Sequence changes in a minibinder against an Acidimicrobiales DUF1971 domain-containing protein

Target sequence: MDDGTRHGDLPDGLERARTTDEFTASTVPAGLLRTHRIATGVWGRLRVRAGRLRFVWEGDDAPPPVDLGPGDSLVVPPDRPHRVEPDTDVRFVIEFHRPPDPT

Starting binder, 78 residues: QSEEEKLLDELMDFIEFLYGDTPKVKKMKKAFKKNKKKFLKKVKKYKKKTGLSFSQVAQNLEMDLAIGETFDELMKEL

A model of the two together, with the target as the first chain:
Amino acid sequence: MDDGTRHGDLPDGLERARTTDEFTASTVPAGLLRTHRIATGVWGRLRVRAGRLRFVWEGDDAPPPVDLGPGDSLVVPPDRPHRVEPDTDVRFVIEFHRPPDPT
Amino acid sequence: QSEEEKLLDELMDFIEFLYGDTPKVKKMKKAFKKNKKKFLKKVKKYKKKTGLSFSQVAQNLEMDLAIGETFDELMKEL
């Protein structure tokens, strides 16, 4: 059972999910370090396994940055601009969540 | 199945995971199929230039797809 801080909640109904391989500071894709947003219809959950990572919301009236340590997670809604600032010892994953295919 | 073919299959699976079986997915799959040889040649050059494994290259391309990049944008990155 993860006992870290959970920032935000996923909406109900996101029954399809995939988790990335684990990233370190040296393997994190460069696009995550720049301002980006998750595509429409897809939700993310960033989970820190070890070390630390600063999550930076961007855009007008963005909330303050969030510092994440081991066991912490943060929900990223689609279309919300952001970037990450990993510390040198971080290990983290991203879960992608989406609704089931329409019938 | 070669590592290159596994990478392409993985990307097709991930596109369908992200967007479902939609016109967007059909269009993107058609672009990959039409440009398969050129795409895989660029992937091999990128892998050699960067020293990344095929698994790491696949993960980078999947992140680009998750942030909404098109086939053309992926080709420019490579």
């Amino acid at each position: 059972m993860d006992d870290g801080t959970r920032h935000g909640d996923l909406p109900d109904g996101l029954e399809r999910a995939r988790t990335t391989d684990e990233f370190t500071a040296s393997t994190v894709p460069a696009g995550l370090l720049r301002t980006h947003r998750i595509a429409t219809g897809v939700w993310g959950r960033l989970r820190v396994r070890a070390g630390r990572l600063r999550f930076v919301w961007e855009g007008d009236d963005a909330p303050p940055p969030v510092d994440l340590g081991p066991g912490d997670s943060l929900v990223v809604p689609p279309d919300r601009p952001h970037r990450v600032e990993p510390d040198t010892d971080v290990r983290f994953v991203i879960e992608f969540h989406r609704p089931p295919d329409p019938t | 199945q070669s590592e290159e073919e596994k990478l392409l299959d993985e990307l097709m699976d991930f596109i369908e995971f992200l967007y479902g079986d939609t016109p967007k997915v059909k269009k993107m799959k058609k672009a990959f199929k039409k440009n398969k040889k050129k795409f895989l040649k660029k992937v091999k050059k990128y892998k050699k230039k960067t020293g990344l494994s095929f698994s790491q290259v696949a993960q980078n391309l999947e992140m680009d797809l998750a942030i909404g990049e098109t086939f053309d944008e992926l080709m420019k990155e490579l």

The site on the DUF1971 protein combined strand residues, including Arg18, Phe96 and Arg98, with loops bearing Thr20, Phe23, Pro29, His36 and Ala39. The starting binder met it with its first and third helices. All structures and binding outcomes described here were predicted by computation, and none was measured. Each mutant was made from the incumbent, the best design up to that point.

The first mutant carried serine in place of Asp13, alanine in place of Glu16, glutamine in place of Gly20 and leucine in place of Gly68. Versus the starting design, it was predicted to bind far worse. The original residues had only grazed the target, yet the mutant could not be placed reliably. Losing two acids near target Arg18 and Arg98 may have mattered, as may losing two loop glycines, which permit unusual backbone turns.

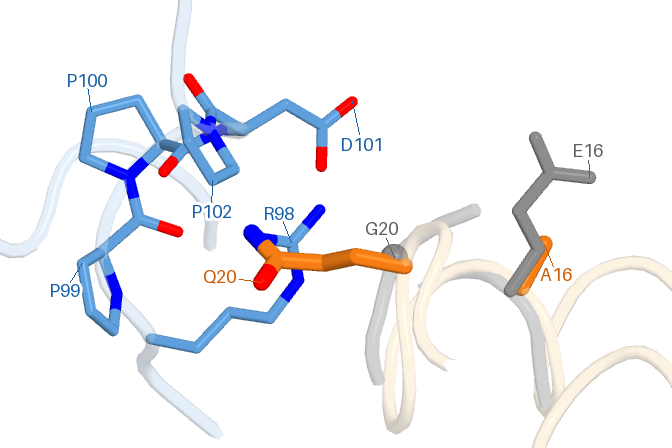
Glutamine in place of Gly20 and alanine in place of Glu16 near target Arg98 and Asp101, with old side chains gray, new ones orange and target residues blue. Each close-up shows one of several predicted models, with close polar atoms joined by dashes; only those that persist from model to model count as bonds in the text.

When leucine was put in place of Phe17, isoleucine in place of Gly20, methionine in place of Gln59 and serine in place of Gly68, predicted binding weakened sharply. Binder Phe17 had lain across target residues 16 to 18, Phe96 and Arg98, and binder Gln59 against target Thr20 and Phe23. No dependable complex emerged, and the same two glycines had again been replaced, so the cause remained open.

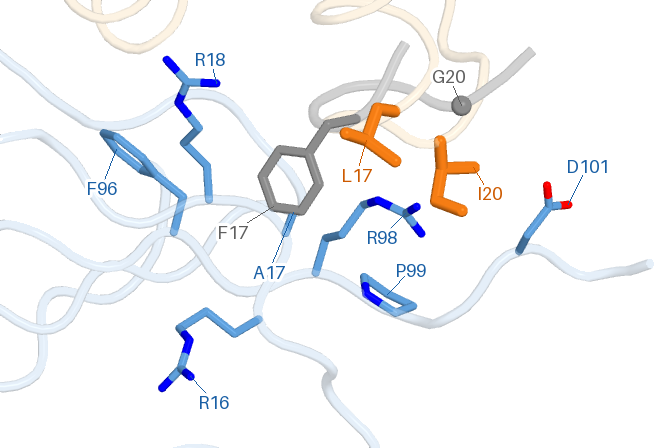
Leucine in place of Phe17 and isoleucine in place of Gly20, near target Arg18, Phe96 and Arg98.

Modeled next were phenylalanine in place of Tyr19, serine in place of Gln59 and threonine in place of Met63, which appeared to enhance binding greatly. Binder Ser59 kept the contacts with target Thr20 and Phe23 and added a hydrogen bond to the backbone of target Asp21. Binder Thr63 retained target Pro29 and Phe96, exchanging Thr20 and Phe23 for Leu32, while binder Phe19 stayed against target Ala39. Shorter side chains may have let the third helix sit closer, since binder Ser55 now hydrogen-bonded to target Asp21 and binder Leu52 reached target Thr27. This mutant became the incumbent.

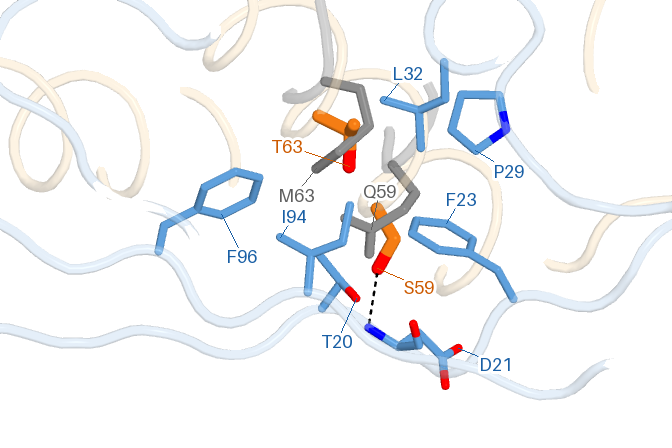
Threonine in place of Met63 and serine in place of Gln59, near target Asp21, Phe23, Pro29 and Phe96.

With tryptophan in place of Phe19, asparagine in place of Ser59 and arginine in place of Glu69, the modeled association seemed to deteriorate. Binder positions 19 and 59 kept their partners, but the new arginine lay close to target Arg34. Repulsion between the two positive charges was a plausible cause.

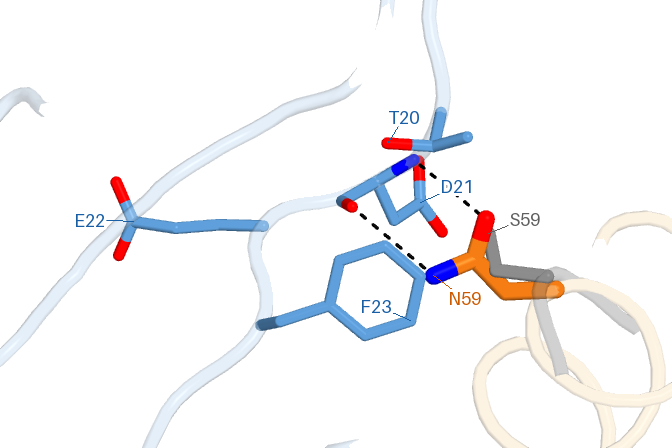
Asparagine in place of Ser59, near target Thr20, Asp21 and Phe23.

The mutant with glutamine in place of Phe17, leucine in place of Phe19, methionine in place of Asp21 and glutamate in place of Ile67 showed greatly reduced predicted binding. Binder Gln17 kept the backbone hydrogen bond to target Arg98 but none of the ring's packing. Binder Glu67 hydrogen-bonded to target His36 and His82, yet also lay against target Leu32 and Phe96. Holding a charge in those nonpolar surroundings may have cost more than the new bonds returned.

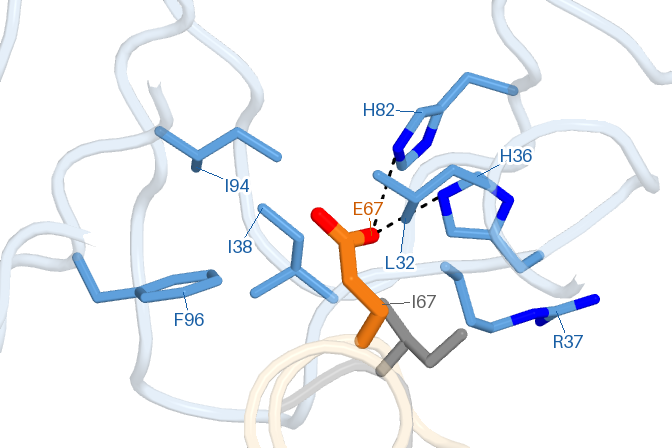
Glutamate in place of Ile67, near target Leu32, His36, His82 and Phe96.

Versus the incumbent, a mutant with tyrosine in place of Phe14, alanine in place of Ser59 and valine in place of Ile67 was computed to bind far worse. The tyrosine still rested on target Arg18 and Phe96. The alanine, having no hydroxyl, lost the hydrogen bond to target Asp21 as well as contact with Thr20, and the valine no longer reached target Gly31. Either truncation could have loosened the fit.

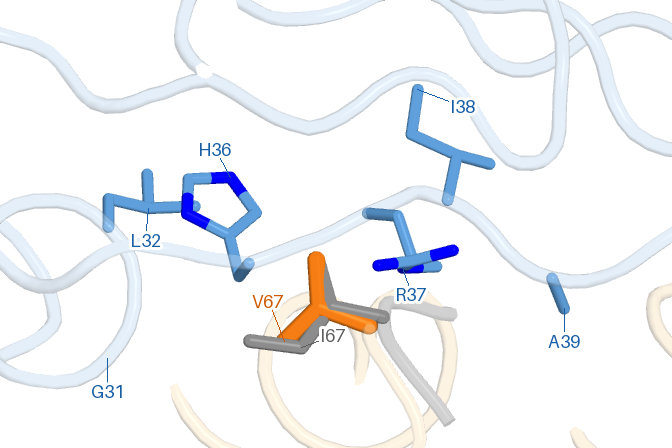
Valine in place of Ile67, near target Gly31 and His36.

When threonine was put in place of Phe17, asparagine in place of Gln56, leucine in place of Ala58 and glutamine in place of Asn60, predicted binding strengthened. Binder Asn56 hydrogen-bonded to target Asp21 and the backbone of Glu22, where glutamine had made only glancing contacts. Binder Gln60 stayed on target Pro29 and bonded to the backbone of target Thr27. Binder Leu58 merely brushed target Arg18, against which binder Glu62 now packed. These gains probably offset the smaller footprint of binder Thr17, which kept only target Ala17 and the backbone bond to Arg98. All four changes were carried forward.

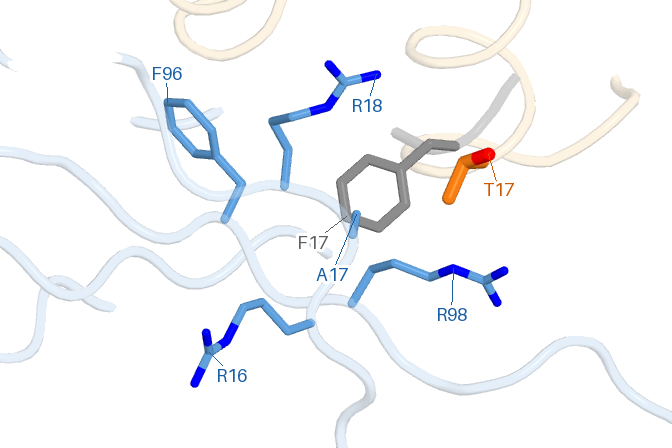
Threonine in place of Phe17, near target Ala17, Arg18, Phe96 and Arg98.

With tyrosine in place of both Ser53 and Ser59, and leucine in place of Asn56, the modeled association deteriorated severely. No reliable binding arrangement was found. Leucine cannot supply a side-chain hydrogen bond to target Glu22, and a ring at binder position 59 probably crowded target Thr20, Asp21 and Phe23.

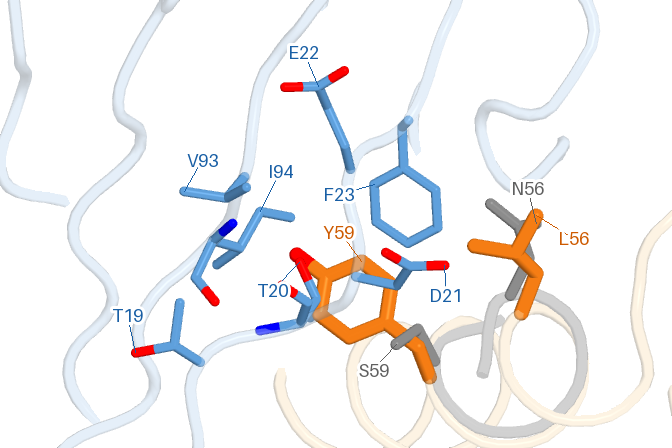
Tyrosine in place of Ser59 and leucine in place of Asn56, overlaid on the incumbent's pose near target residues Thr20 to Phe23.

The mutant with arginine in place of Ser53 and phenylalanine in place of Ser59 showed much reduced predicted binding. It too lacked a credible placement. Because binder Ser53 had scarcely met target Asp21, suspicion fell mainly on replacing the closely packed, hydrogen-bonded Ser59.

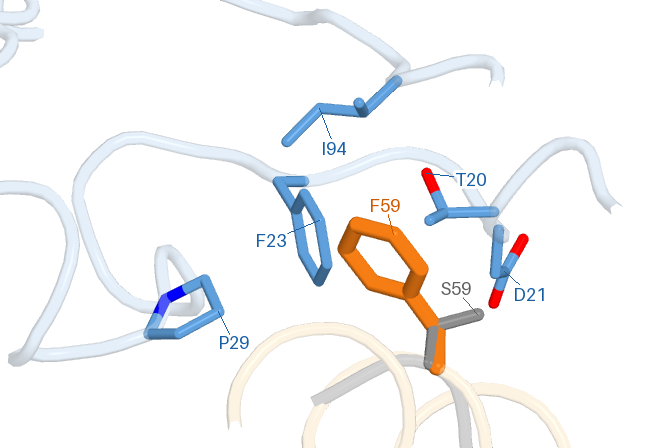
Phenylalanine in place of Ser59, overlaid on the incumbent's pose near target Thr20, Asp21 and Phe23.

Versus the incumbent, a mutant with valine in place of Gln60, tryptophan in place of Glu62 and aspartate in place of Glu69 was predicted to bind worse. The valine lost the hydrogen bond to target Thr27, the tryptophan gave up a salt bridge with target Arg18, and the aspartate made no lasting contact. The bond from binder Asn56 to target Glu22 also disappeared. Packing of the tryptophan on target Arg18 and Thr20, and a new bridge from binder Asp13 to that arginine, apparently did not compensate.

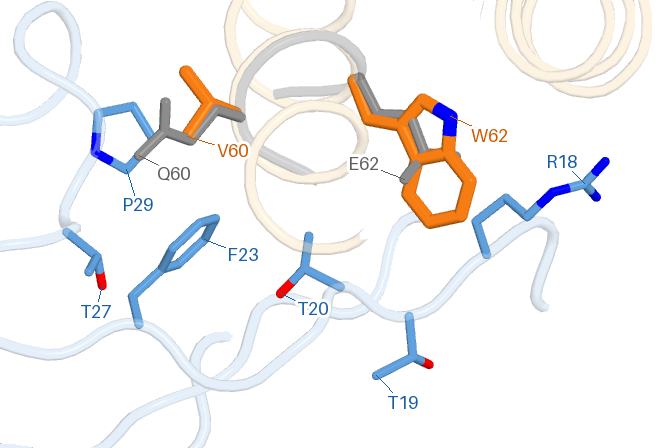
Valine in place of Gln60 and tryptophan in place of Glu62, near target Arg18, Thr20, Thr27 and Pro29.

When valine was put in place of Leu18, aspartate in place of Asn56, lysine in place of Glu62 and tyrosine in place of Glu69, computed binding weakened greatly. The binder shifted, its Lys62 lost touch with target Arg18, and its residues 56 and 59 lost their hydrogen bonds. Charge mismatch was a likely contributor, with lysine introduced beside an arginine and aspartate beside target Asp21 and Glu22.

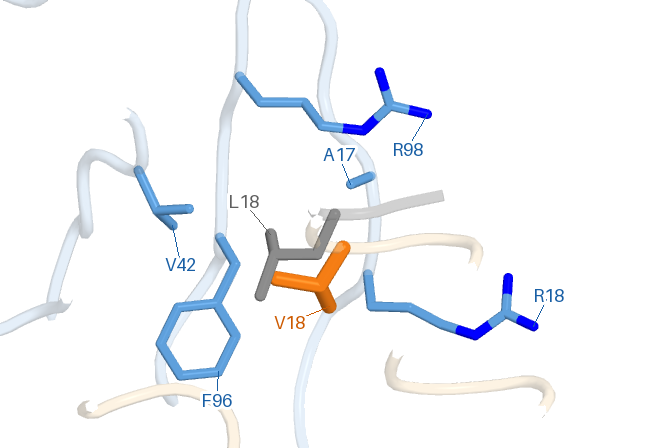
Valine in place of Leu18, near target Arg18, Val42 and Arg98.

Modeled in this case were isoleucine in place of Thr17 and valine in place of Thr63, which appeared to leave binding about the same. The isoleucine reproduced the contacts with target Ala17 and Arg98, and the valine kept target Pro29, Leu32 and Phe96 while adding Phe23. Neither threonine hydroxyl therefore seemed essential. The incumbent was retained.

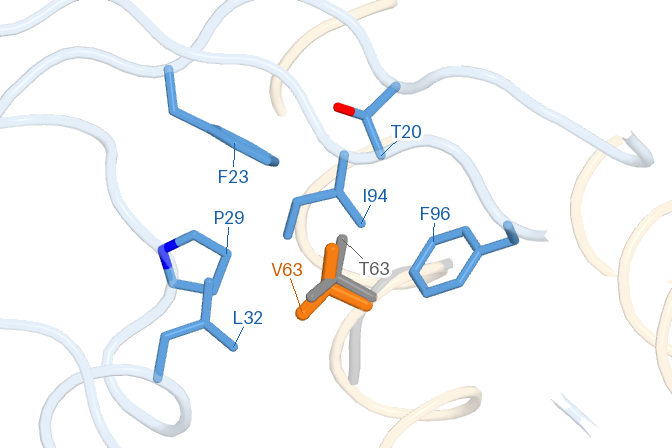
Valine in place of Thr63, near target Phe23, Pro29, Leu32 and Phe96.

With histidine in place of Phe19, alanine in place of Glu62 and arginine in place of Ala66, the predicted association worsened greatly. No trustworthy complex was obtained. Binder Ala66 had rested on target Phe96 and shared a backbone hydrogen bond with target Ala39, a close approach that arginine might obstruct. The other changes removed the acid paired with target Arg18 and put a more polar ring beside target Ala39 and Val42.

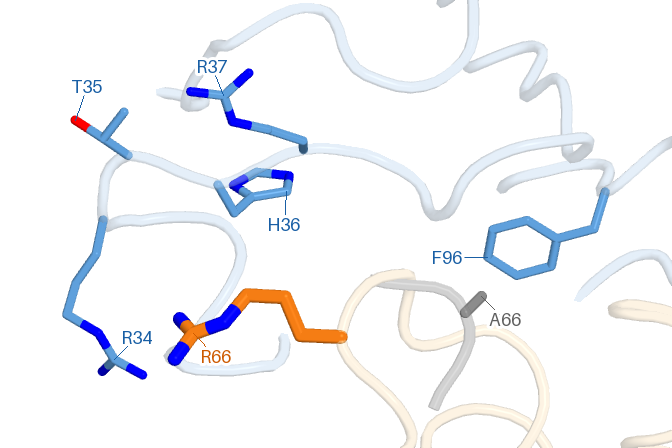
Arginine in place of Ala66, overlaid on the incumbent's pose near target Arg34, His36, Arg37 and Phe96.

The mutant with aspartate in place of both Leu18 and Glu62, phenylalanine in place of Asn56 and tryptophan in place of Ser59 showed far weaker predicted binding. Its position on the target was uncertain. Two large rings had replaced small hydrogen-bonding residues at the target's Asp21 loop, and an acid had replaced the leucine touching target Val42. Any of these could have been disruptive.

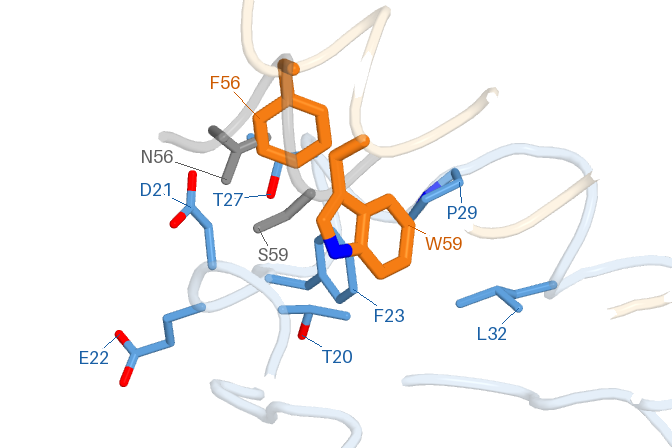
Tryptophan in place of Ser59 and phenylalanine in place of Asn56, near target Asp21, Glu22, Phe23 and Thr27.

Versus the incumbent, a mutant with isoleucine in place of both Leu52 and Leu74 was predicted to bind better. Binder Ile52, in a loop, touched target Thr27 less than leucine had, while binder Asn56 now packed against that threonine. Position 74, in the binder's fourth helix, had no stable target contact before or after. The contacts did not clearly explain the gain, but both changes were kept.

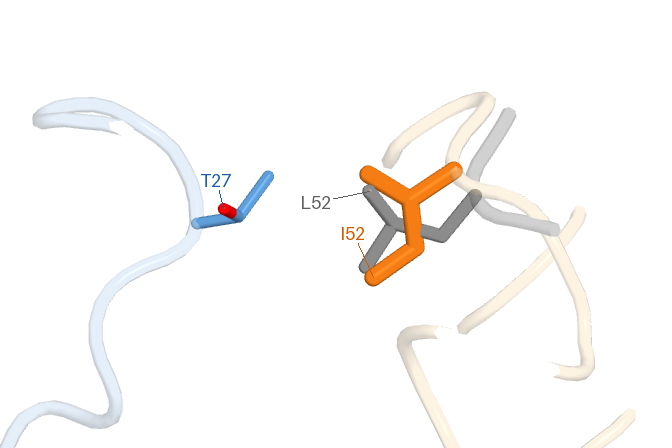
Isoleucine in place of Leu52, near target Thr27.

When arginine was put in place of Lys24, valine in place of Thr63 and methionine in place of Ile67, predicted binding weakened. Binder position 24 stayed out of the interface, and the valine again added target Phe23. The methionine lost contact with target Leu32, and binder Glu69 lost the salt bridge it had made with target Arg34 in the incumbent. Since the valine had been tolerated earlier, methionine was the likelier cause.

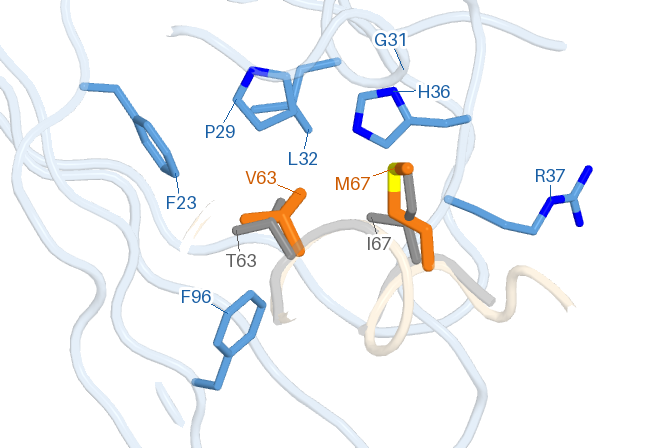
Valine in place of Thr63 and methionine in place of Ile67, near target Phe23, Gly31, Leu32 and His36.

Modeled here were tyrosine in place of Leu18, leucine in place of both Ser59 and Glu69, and valine in place of Thr63, which appeared to impair binding severely. No convincing complex resulted. The leucines could replace neither the serine's hydrogen bonds, which by now reached target Arg18 as well as Asp21, nor the glutamate's salt bridge with target Arg34.

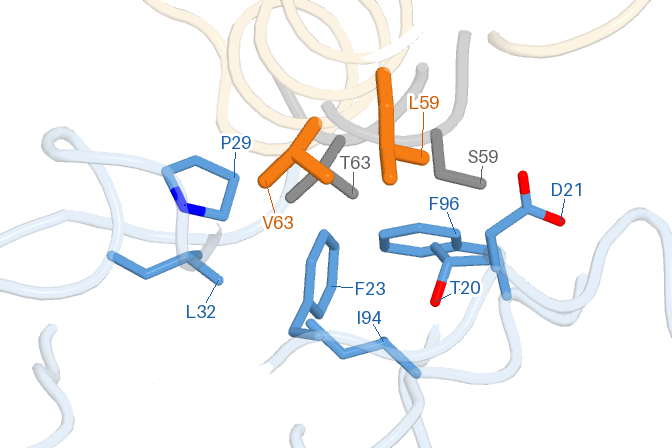
Valine in place of Thr63 and leucine in place of Ser59, near target Asp21, Phe23, Pro29 and Phe96.

The best design overall combined Thr17, Phe19, Ile52, Asn56, Leu58, Ser59, Gln60, Thr63 and Ile74. It was predicted to bind far better than the start, with a confidently modeled interface.

Final binder sequence: QSEEEKLLDELMDFIETLFGDTPKVKKMKKAFKKNKKKFLKKVKKYKKKTGISFSNVLSQLETDLAIGETFDEIMKEL

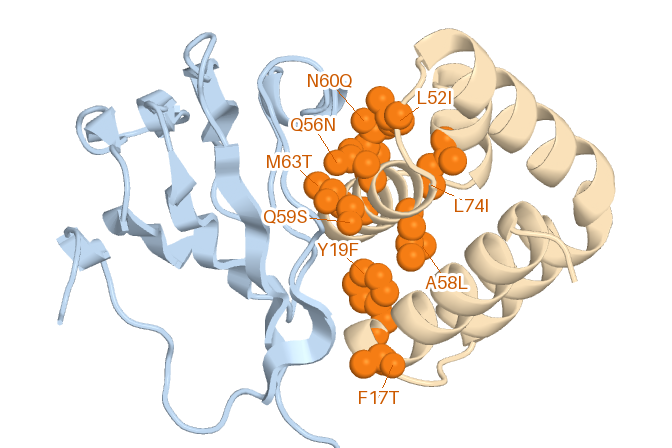
The whole final complex, with the target pale blue, the binder pale orange and side chains that differ from the start as orange spheres.

For this target, the predictions favored a third helix with polar side chains facing the backbone of target Asp21, Glu22 and Thr27. Binder Ser59, Asn56 and Gln60 filled those roles, supported by Ser55. Farther along, the favored binder residues were threonine or valine at 63, alanine at 66 and isoleucine at 67, together covering target Pro29, Leu32, His36 and Phe96. Acidic binder residues met the target's arginines, with Glu62 pairing with Arg18, and Glu69 and Glu77 with Arg34. On the first helix, binder Phe14, Leu18 and Phe19 supplied nonpolar packing, while position 17 bonded through its backbone and did not appear to need a ring.

The predictions disfavored mutants with bulky or nonpolar residues at binder position 59, positive charge at 62, 66 or 69, replacements for Ile67, or loss of the glycines at 20 and 68. Because every mutant combined several changes, each of these single-position preferences remained an inference.